The target is a BON domain-containing protein from the Sinorhizobium/Ensifer group.

Target sequence: MLRAFPNSTGITPMSTEKPIYSHQDDNPHLKDDDLAGKVLRFIHYATFIDTTDMAVMALGEMIVLSGQVRSEADVACAGDAARSVIGVTTVENRLTVTPEQHL

Starting minibinder: SSSYSPREIAERFRRRFEKIEEKYRDRLPERARAVIAVMRMVLRRREDPSVGERLEFTTKDLIEYLREEGEEEVAEEFEELLEELERLLAES

Predicted complex (target, then binder):
């Protein structure tokens, strides 16, 4: 969104690849034009949420958020962000907060 | 150094953003309210150097949605706010 669309190479301030900290690119539901990809990019660029351990899946117009984030505020914010994306009808928010001993 | 700090950009954005929200409080659809909740979270981090870029990104998304919903008056107000934000970023 911050770069020229419609090509896929201009979507982030980073290069064409994400940092190795997250493996969202291996999710079979995260493709170039998929709703899940739009949601993940919106969360990544619109919020300060660390998405490293987050997964986004789309089942039609339903978005499922799963994995771990750093706080309950981030859980709520990720849900609001996903709900805000055009094409999303419902959000199932299954995010949990990273256990203290892993912080 | 630069003309506008992230904090100054965020403060100017917040002031105008709040006036628009107050004026249109009863006309904002549910998705717009969700974007606004995200914008408030971003504005709480006003000293972060990326705050302006994140506000620009979310405001563009909000405008697109409002226009799809036929809320052209409110969308125009946010477009004016976006133009001001882009001027501040260009001068930073």
């Amino acid at each position: 969104m911050l770069r020229a669309f419609p090509n896929s190479t201009g979507i982030t301030p980073m290069s064409t690849e994400k940092p190795i900290y997250s493996h969202q690119d291996d999710n079979p539901h995260l493709k170039d034009d998929d709703l899940a990809g739009k949601v993940l990019r919106f969360i990544h660029y619109a919020t300060f949420i660390d998405t490293t351990d987050m997964a986004v899946m789309a089942l039609g117009e339903m978005i499922v958020l799963s994995g771990q984030v750093r706080s309950e505020a981030d859980v709520a914010c990720a849900g609001d962000a996903a709900r805000s994306v055009i094409g999303v009808t419902t959000v199932e928010n299954r995010l949990t907060v990273t256990p203290e001993q892993h912080l | 150094s630069s003309s506008y700090s992230p904090r100054e950009i965020a403060e100017r954005f917040r002031r105008r953003f709040e006036k628009i929200e107050e004026k249109y409080r009863d006309r904002l659809p549910e998705r717009a309210r969700a974007v606004i909740a995200v914008m408030r979270m971003v504005l709480r981090r006003r000293e972060d150097p990326s705050v302006g870029e994140r506000l620009e990104f979310t405001t563009k998304d909000l405008i697109e949605y409002l226009r799809e919903e036929g809320e052209e008056e409110v969308a125009e107000e946010f477009e004016e706010l976006l133009e001001e934000l882009e001027r501040l970023l260009a001068e930073s």

All structures and binding outcomes here are computed, not measured.

Our reference is the starting binder, in which we change Arg54 to Tyr, Thr58 to Glu and Glu68 to Lys. On the target, Arg54 hydrogen-bonds to the backbone of His44 and Thr47, Thr58 rests against Phe42 and Ala46, and Glu68 grazes Ile86. Claim: this mutant binds better. Agree or disagree?

Result: Disagree; predicted binding is far worse, with no reliable bound arrangement. Lost hydrogen bonds or a charge beside nonpolar residues could be responsible.

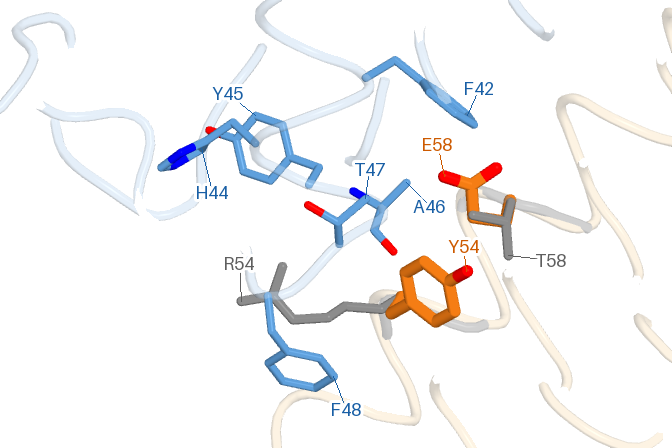
Arg54 to Tyr and Thr58 to Glu overlaid on the reference pose, with old side chains gray, new ones orange, and target residues including Phe42, His44 and Thr47 blue. Each close-up shows one of several predicted models, with close polar atoms joined by dashes; the discussion ignores those that don't recur across predictions.

Binder Arg45, in a loop, lies against target Phe48. Weaker or stronger: the binder with Arg45 to Lys?

Result: Neither, by prediction. Lysine keeps that contact, probably because it is also long and positively charged. The reference stays.

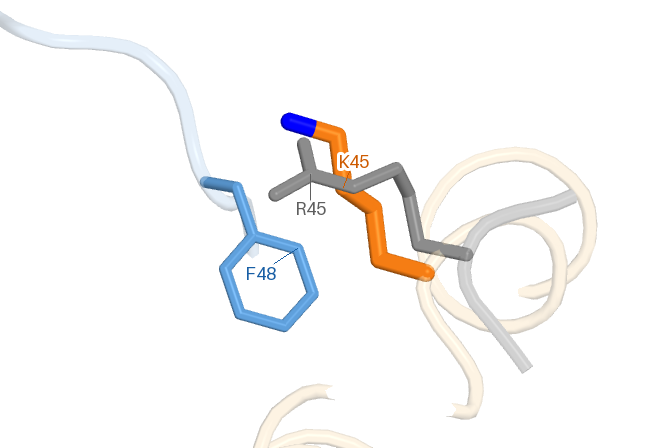
Arg45 to Lys beside target Phe48.

Suppose that same neighbor of target Phe48 changes instead from Arg45 to Leu. Which direction would binding move?

Result: Sharply downward, the prediction says, and no convincing complex forms. Since lysine is tolerated, length or positive charge seems to matter here.

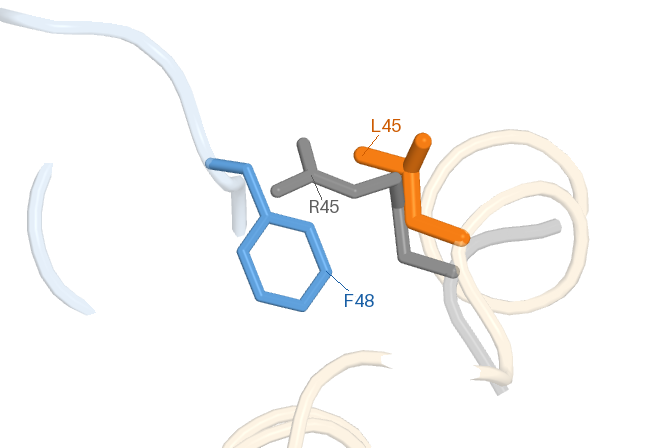
Arg45 to Leu beside target Phe48.

Binder Ala34 touches target Ser84, binder Phe57 covers target Phe42, Tyr45 and Ala46, and binder Glu64 has no steady partner. Would Ala34 to Glu, Phe57 to Asn and Glu64 to Asp disrupt binding?

Result: Yes, predicted binding is severely disrupted, leaving no dependable pose. Losing the aromatic ring is a plausible cause, though this mutant cannot isolate it.

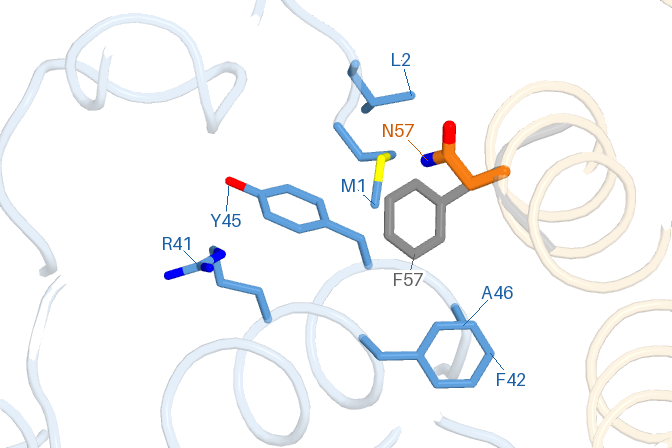
Phe57 to Asn overlaid on the reference pose, near target Phe42, Tyr45 and Ala46.

Val38, on the binder's second helix, meets target Ala46, Asp80 and Ala81. Does binding survive Val38 to Thr intact?

Result: Yes, it is predicted to be about equal, and the reference stays. The binder shifts, placing threonine against target Phe42 and Ala46. New contacts elsewhere with target Tyr45 may offset losses at Cys77, Phe48 and Val85.

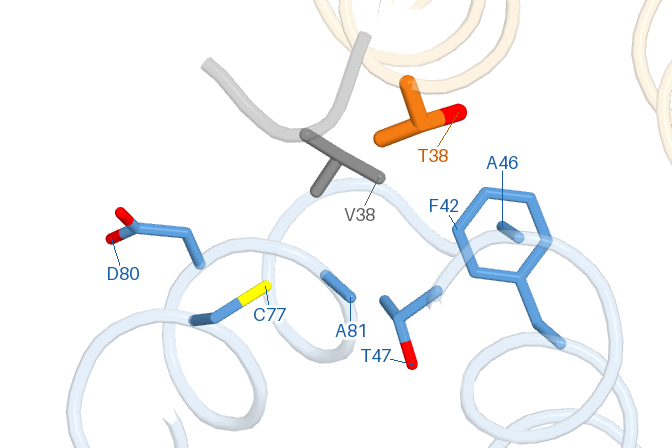
Val38 to Thr among target Phe42, Ala46, Asp80 and Ala81.

Binder Arg45 and Arg54 both touch target Phe48, while binder Asp61 meets target Phe42. Please excuse the basic question, but what do Arg45 to Lys, Arg54 to Asp and Asp61 to Ser do to affinity?

Result: They greatly reduce predicted affinity, and the binder finds no clear placement. Lys45 is tolerated alone, so suspicion falls on the other substitutions, especially the charge reversal at hydrogen-bonding position 54.

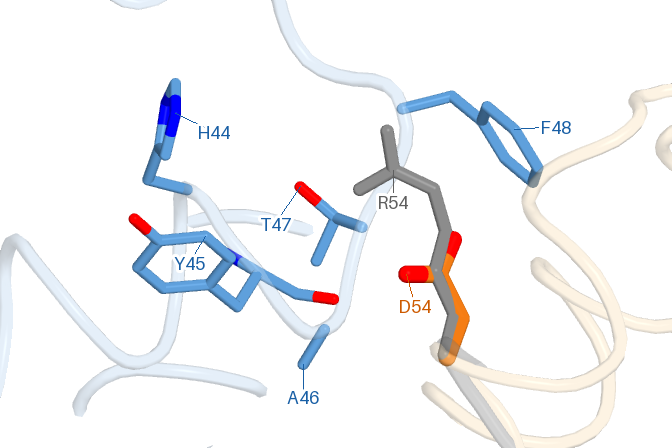
Arg54 to Asp overlaid on the reference pose, near target His44, Thr47 and Phe48.

Now change only Asp61 to Glu, where the binder's third helix meets target Phe42. Claim: this mutant beats the reference. Agree or disagree?

Result: Agree, it is predicted to bind better and becomes the reference. Glutamate touches the same ring, and its extra methylene may offer more nonpolar surface while holding the charge farther away.

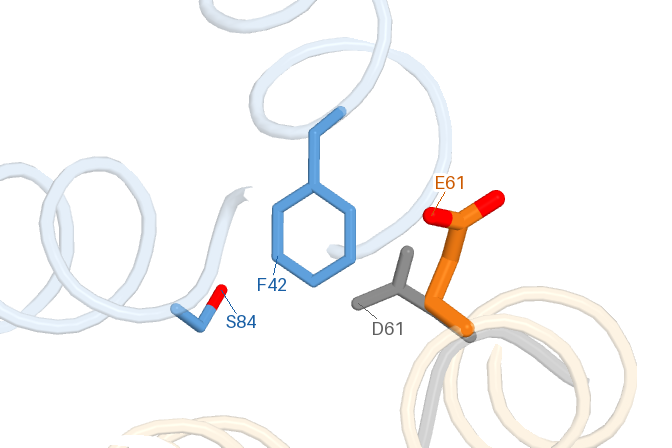
Asp61 to Glu with target Phe42 and Ser84.

Binder Phe57 sits against target Phe42, Tyr45 and Ala46. Weaker or stronger: the binder with Phe57 to Gln?

Result: Weaker, as computed. Glutamine only brushes those residues, suggesting that a flexible amide cannot replace a broad ring on this aromatic patch.

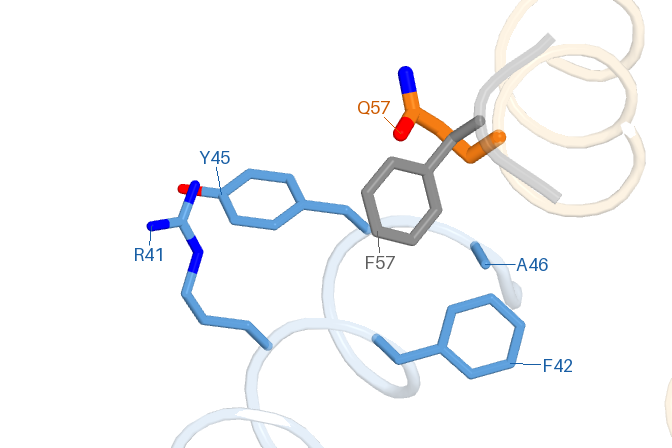
Phe57 to Gln near target Phe42, Tyr45 and Ala46.

Binder Tyr65 leans on Ile86 in a target loop. If the reference acquires Tyr65 to Trp, which way would binding move?

Result: Far downward in the prediction, with no trustworthy pose. The larger double ring may not fit beside this loop.

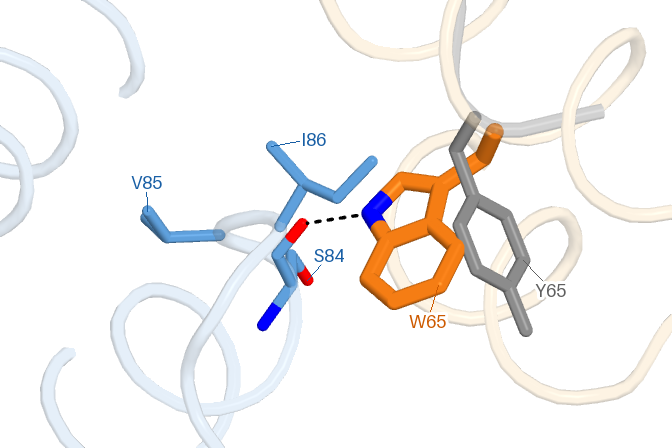
Tyr65 to Trp beside target Ser84, Val85 and Ile86.

Glu30, on the binder's second helix, makes no lasting target contact. Would Glu30 to Gln disrupt binding?

Result: Yes, modelled binding weakens. Glutamine has no steady partner either, so the contacts do not explain this.

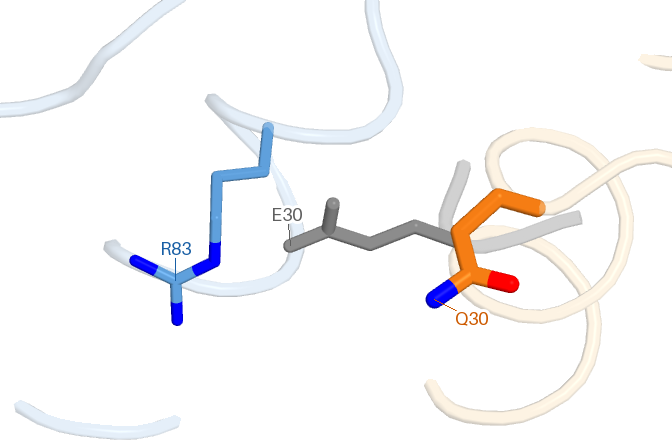
Glu30 to Gln with target Arg83.

Binder Val42 touches target Phe48, binder Arg54 now hydrogen-bonds to the target backbone at His44, Tyr45 and Thr47, and binder Glu64 remains unengaged. Does binding survive Val42 to Met, Arg54 to Val and Glu64 to Phe intact?

Result: No, predicted binding weakens drastically, and no credible complex emerges. Every mutant replacing Arg54 fares this way, which points to its hydrogen bonds, although other substitutions always accompany it.

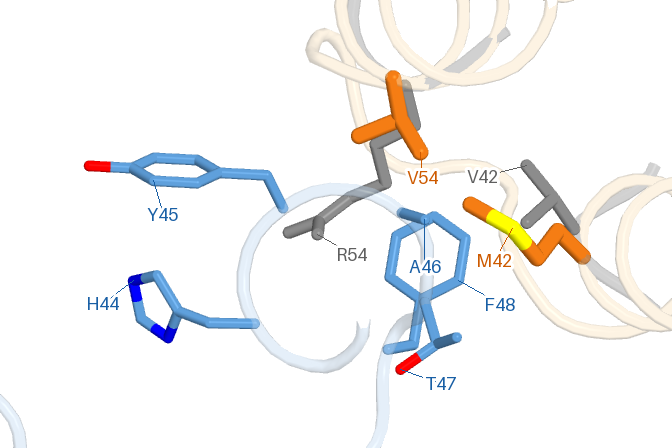
Arg54 to Val and Val42 to Met overlaid on the reference pose, near target His44 through Phe48.

In the current reference, binder Val38 contacts target Asp80 and Ala81. What does Val38 to Phe do to affinity?

Result: It raises predicted affinity greatly, and this mutant becomes the reference. The ring keeps those partners and also reaches target Phe42, Ala46 and Thr47, apparently filling space between the target's helices that valine and threonine leave open. Binder Val35 gains contact with target Phe42, while binder Ala34 and Ala37 loosen their hold.

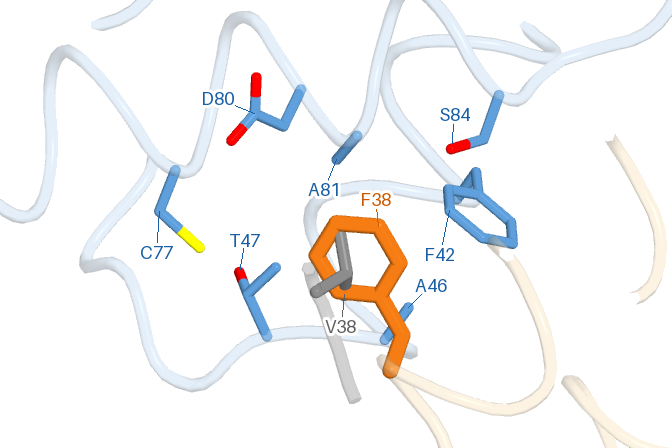
Val38 to Phe among target Phe42, Ala46, Thr47, Asp80 and Ala81.

Binder Arg31 hydrogen-bonds to the target backbone at Arg83, Val85 and Val88, binder Thr58 touches target Ala46, and binder Glu61 now only skims target Phe42. Claim: Arg31 to Lys, Thr58 to Leu and Glu61 to Val make a better binder. Agree or disagree?

Result: Agree, computed binding improves, and all three enter the reference. Lys31 loses the bond to target Val88 but keeps the others, while Leu58 and Val61 both press against target Phe42. Nonpolar cover for that ring is a likely benefit, but no single substitution can take the credit.

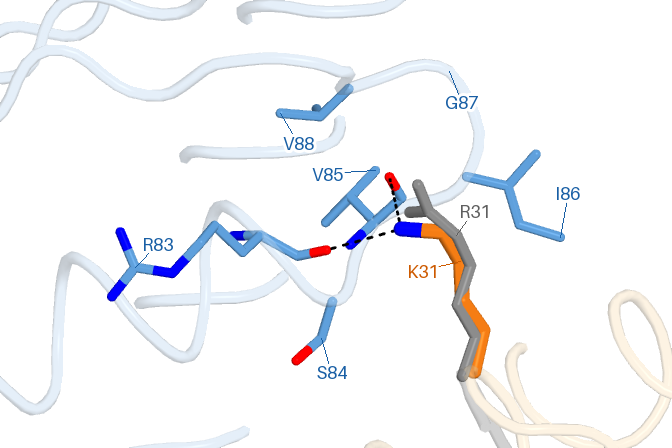
Arg31 to Lys beside target Arg83 through Val88.

Binder Lys31 bonds to the backbone of target Arg83 and Val85, while binder Val35 and Phe57 both meet target Phe42. Weaker or stronger: the binder with Lys31 to Leu, Val35 to Thr and Phe57 to Tyr?

Result: Neither, by prediction, so the reference stays. Leu31 gives up the hydrogen bonds but lies against target Ser84 and Ile86, Thr35 makes only faint contact, and Tyr57 keeps the old ring's partners. The bonds from position 31 seem dispensable in this combination.

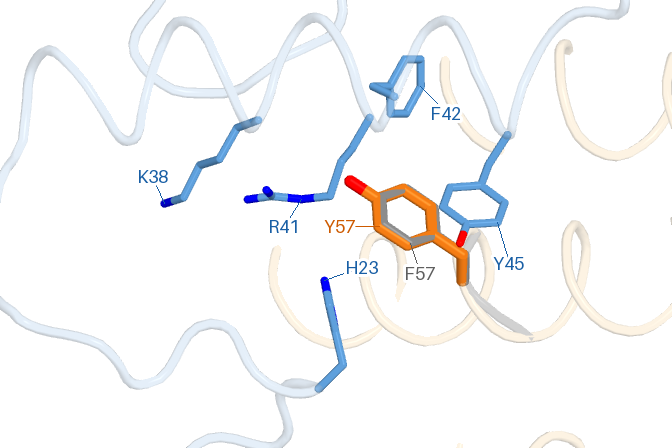
Phe57 to Tyr, with the old binder overlaid on the new pose, near target Arg41, Phe42 and Tyr45.

Binder Arg45 meets target Phe48, binder Leu58 meets target Phe42 and Ala46, and binder Tyr65 now hydrogen-bonds to the backbone of target Ser84 and Ile86. With Arg45 to Leu, Leu58 to Phe and Tyr65 to Phe, where would binding move?

Result: Steeply downward, as modelled, with no settled pose. Leu45 alone is similarly damaging in the starting binder and may suffice here, so we cannot judge the new rings.

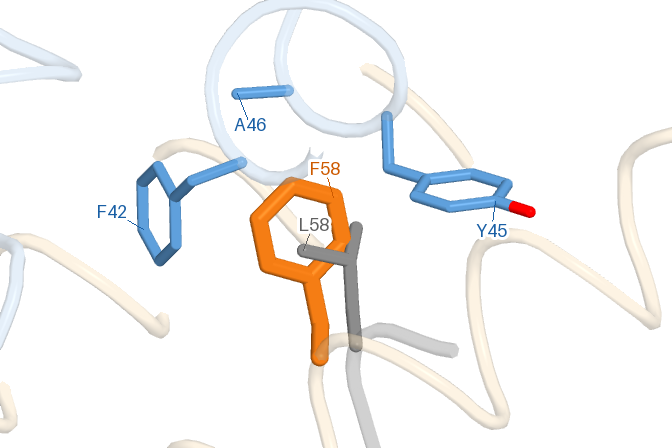
Leu58 to Phe near target Phe42, Tyr45 and Ala46.

Binder Glu53 rests against target Tyr45. Would Glu53 to Asp disrupt binding?

Result: No, predicted binding looks undisturbed, and the reference stays. The shorter aspartate scarcely reaches the ring, suggesting that this contact contributes little.

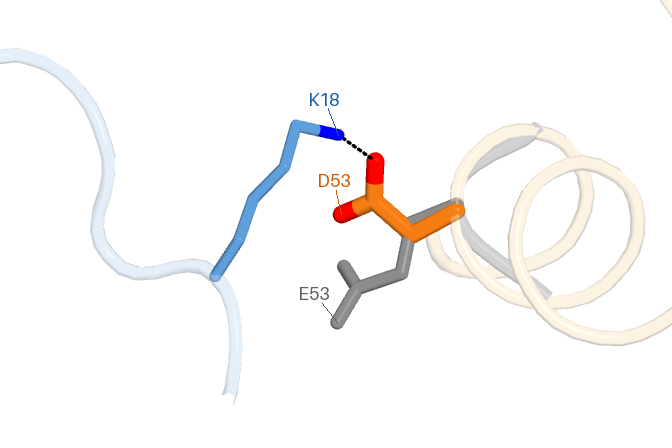
Glu53 to Asp, with the old binder overlaid on the new pose, near target Lys18.

Glu64, on the binder's third helix, has no regular target partner. Does binding survive Glu64 to Asp intact?

Result: Yes, intact by prediction, and the reference is unchanged. Aspartate is equally unengaged, so the earlier loss involving it probably comes from Glu34, Asn57 or both.

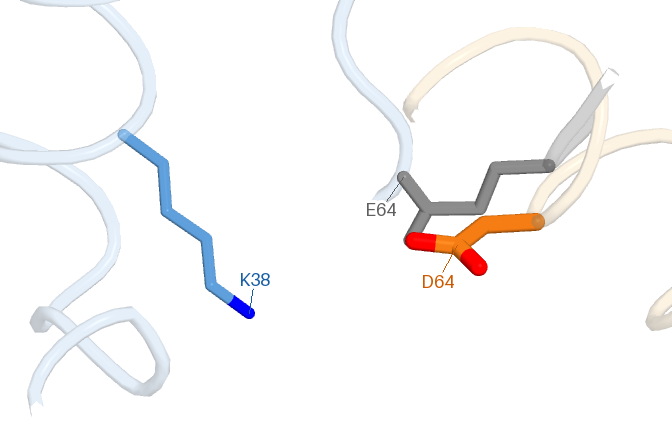
Glu64 to Asp with target Lys38.

Binder Ala34 now just grazes target Ser84. Another basic question: what does Ala34 to Met do to affinity?

Result: It leaves predicted affinity about the same, so we keep alanine. Methionine reaches target Arg83 and Ser84, but lying against these polar residues may bury little nonpolar surface.

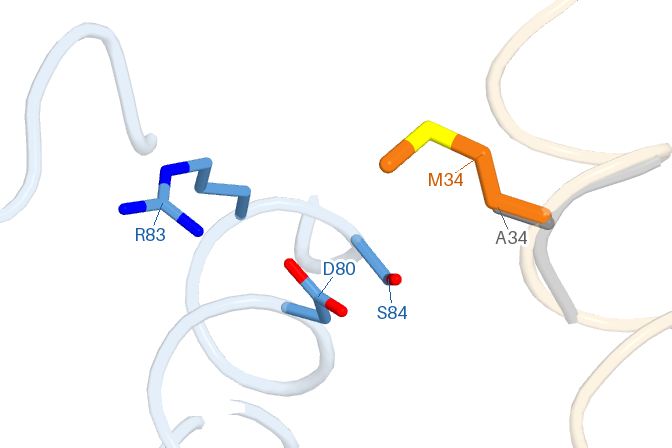
Ala34 to Met near target Asp80, Arg83 and Ser84.

Binder Arg14 and Ile36 lack steady target contacts, while binder Tyr65 bonds to the backbone of target Ser84 and Ile86. Claim: Arg14 to Glu, Ile36 to Val and Tyr65 to Asp improve on the reference. Agree or disagree?

Result: Disagree; predicted binding is about equal. Asp65 loses the hydrogen bonds but still touches target Ile86. Binder Glu68 joins it there and binder Glu53 hydrogen-bonds to target Tyr45, possibly compensating.

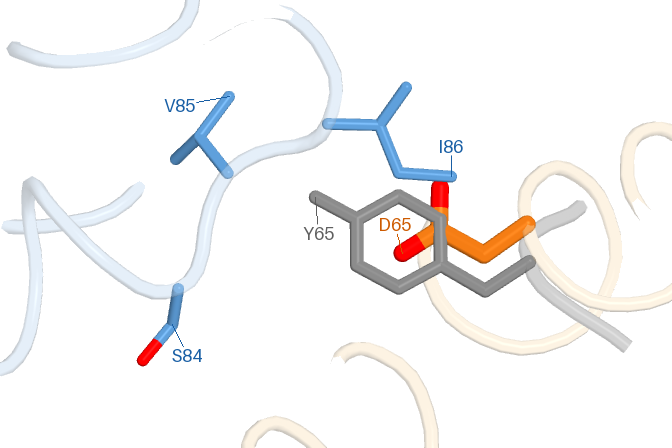
Tyr65 to Asp beside target Ser84, Val85 and Ile86.

The best design carries Arg31 to Lys, Val38 to Phe, Thr58 to Leu and Asp61 to Val (by way of Glu). It is predicted to bind far better than the start, with a well-defined interface.

Final sequence: SSSYSPREIAERFRRRFEKIEEKYRDRLPEKARAVIAFMRMVLRRREDPSVGERLEFLTKVLIEYLREEGEEEVAEEFEELLEELERLLAES

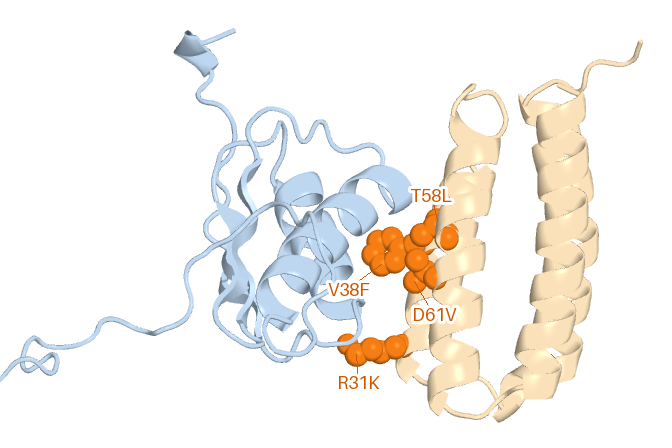
The final complex, with the target pale blue, the binder pale orange and side chains that differ from the start as orange spheres.

So what does this target want? The predictions favor nonpolar cover for its Phe42 and Ala46. On the binder, that means above all phenylalanine at 38, reaching across to target Asp80 and Ala81, along with an aromatic ring at 57. Leu58 and Val61 are favored as a set with Lys31.

The predictions also favor a long, positive side chain at binder position 45 beside target Phe48 and, less certainly, Arg54 bonding to the target backbone. The hydrogen bonds from binder positions 31 and 65 appear replaceable in some combinations, and positions 34, 53 and 64 allow some change.

They argue against leucine at binder position 45, glutamine at 30 or 57, tryptophan at 65, and the combinations that remove Arg54.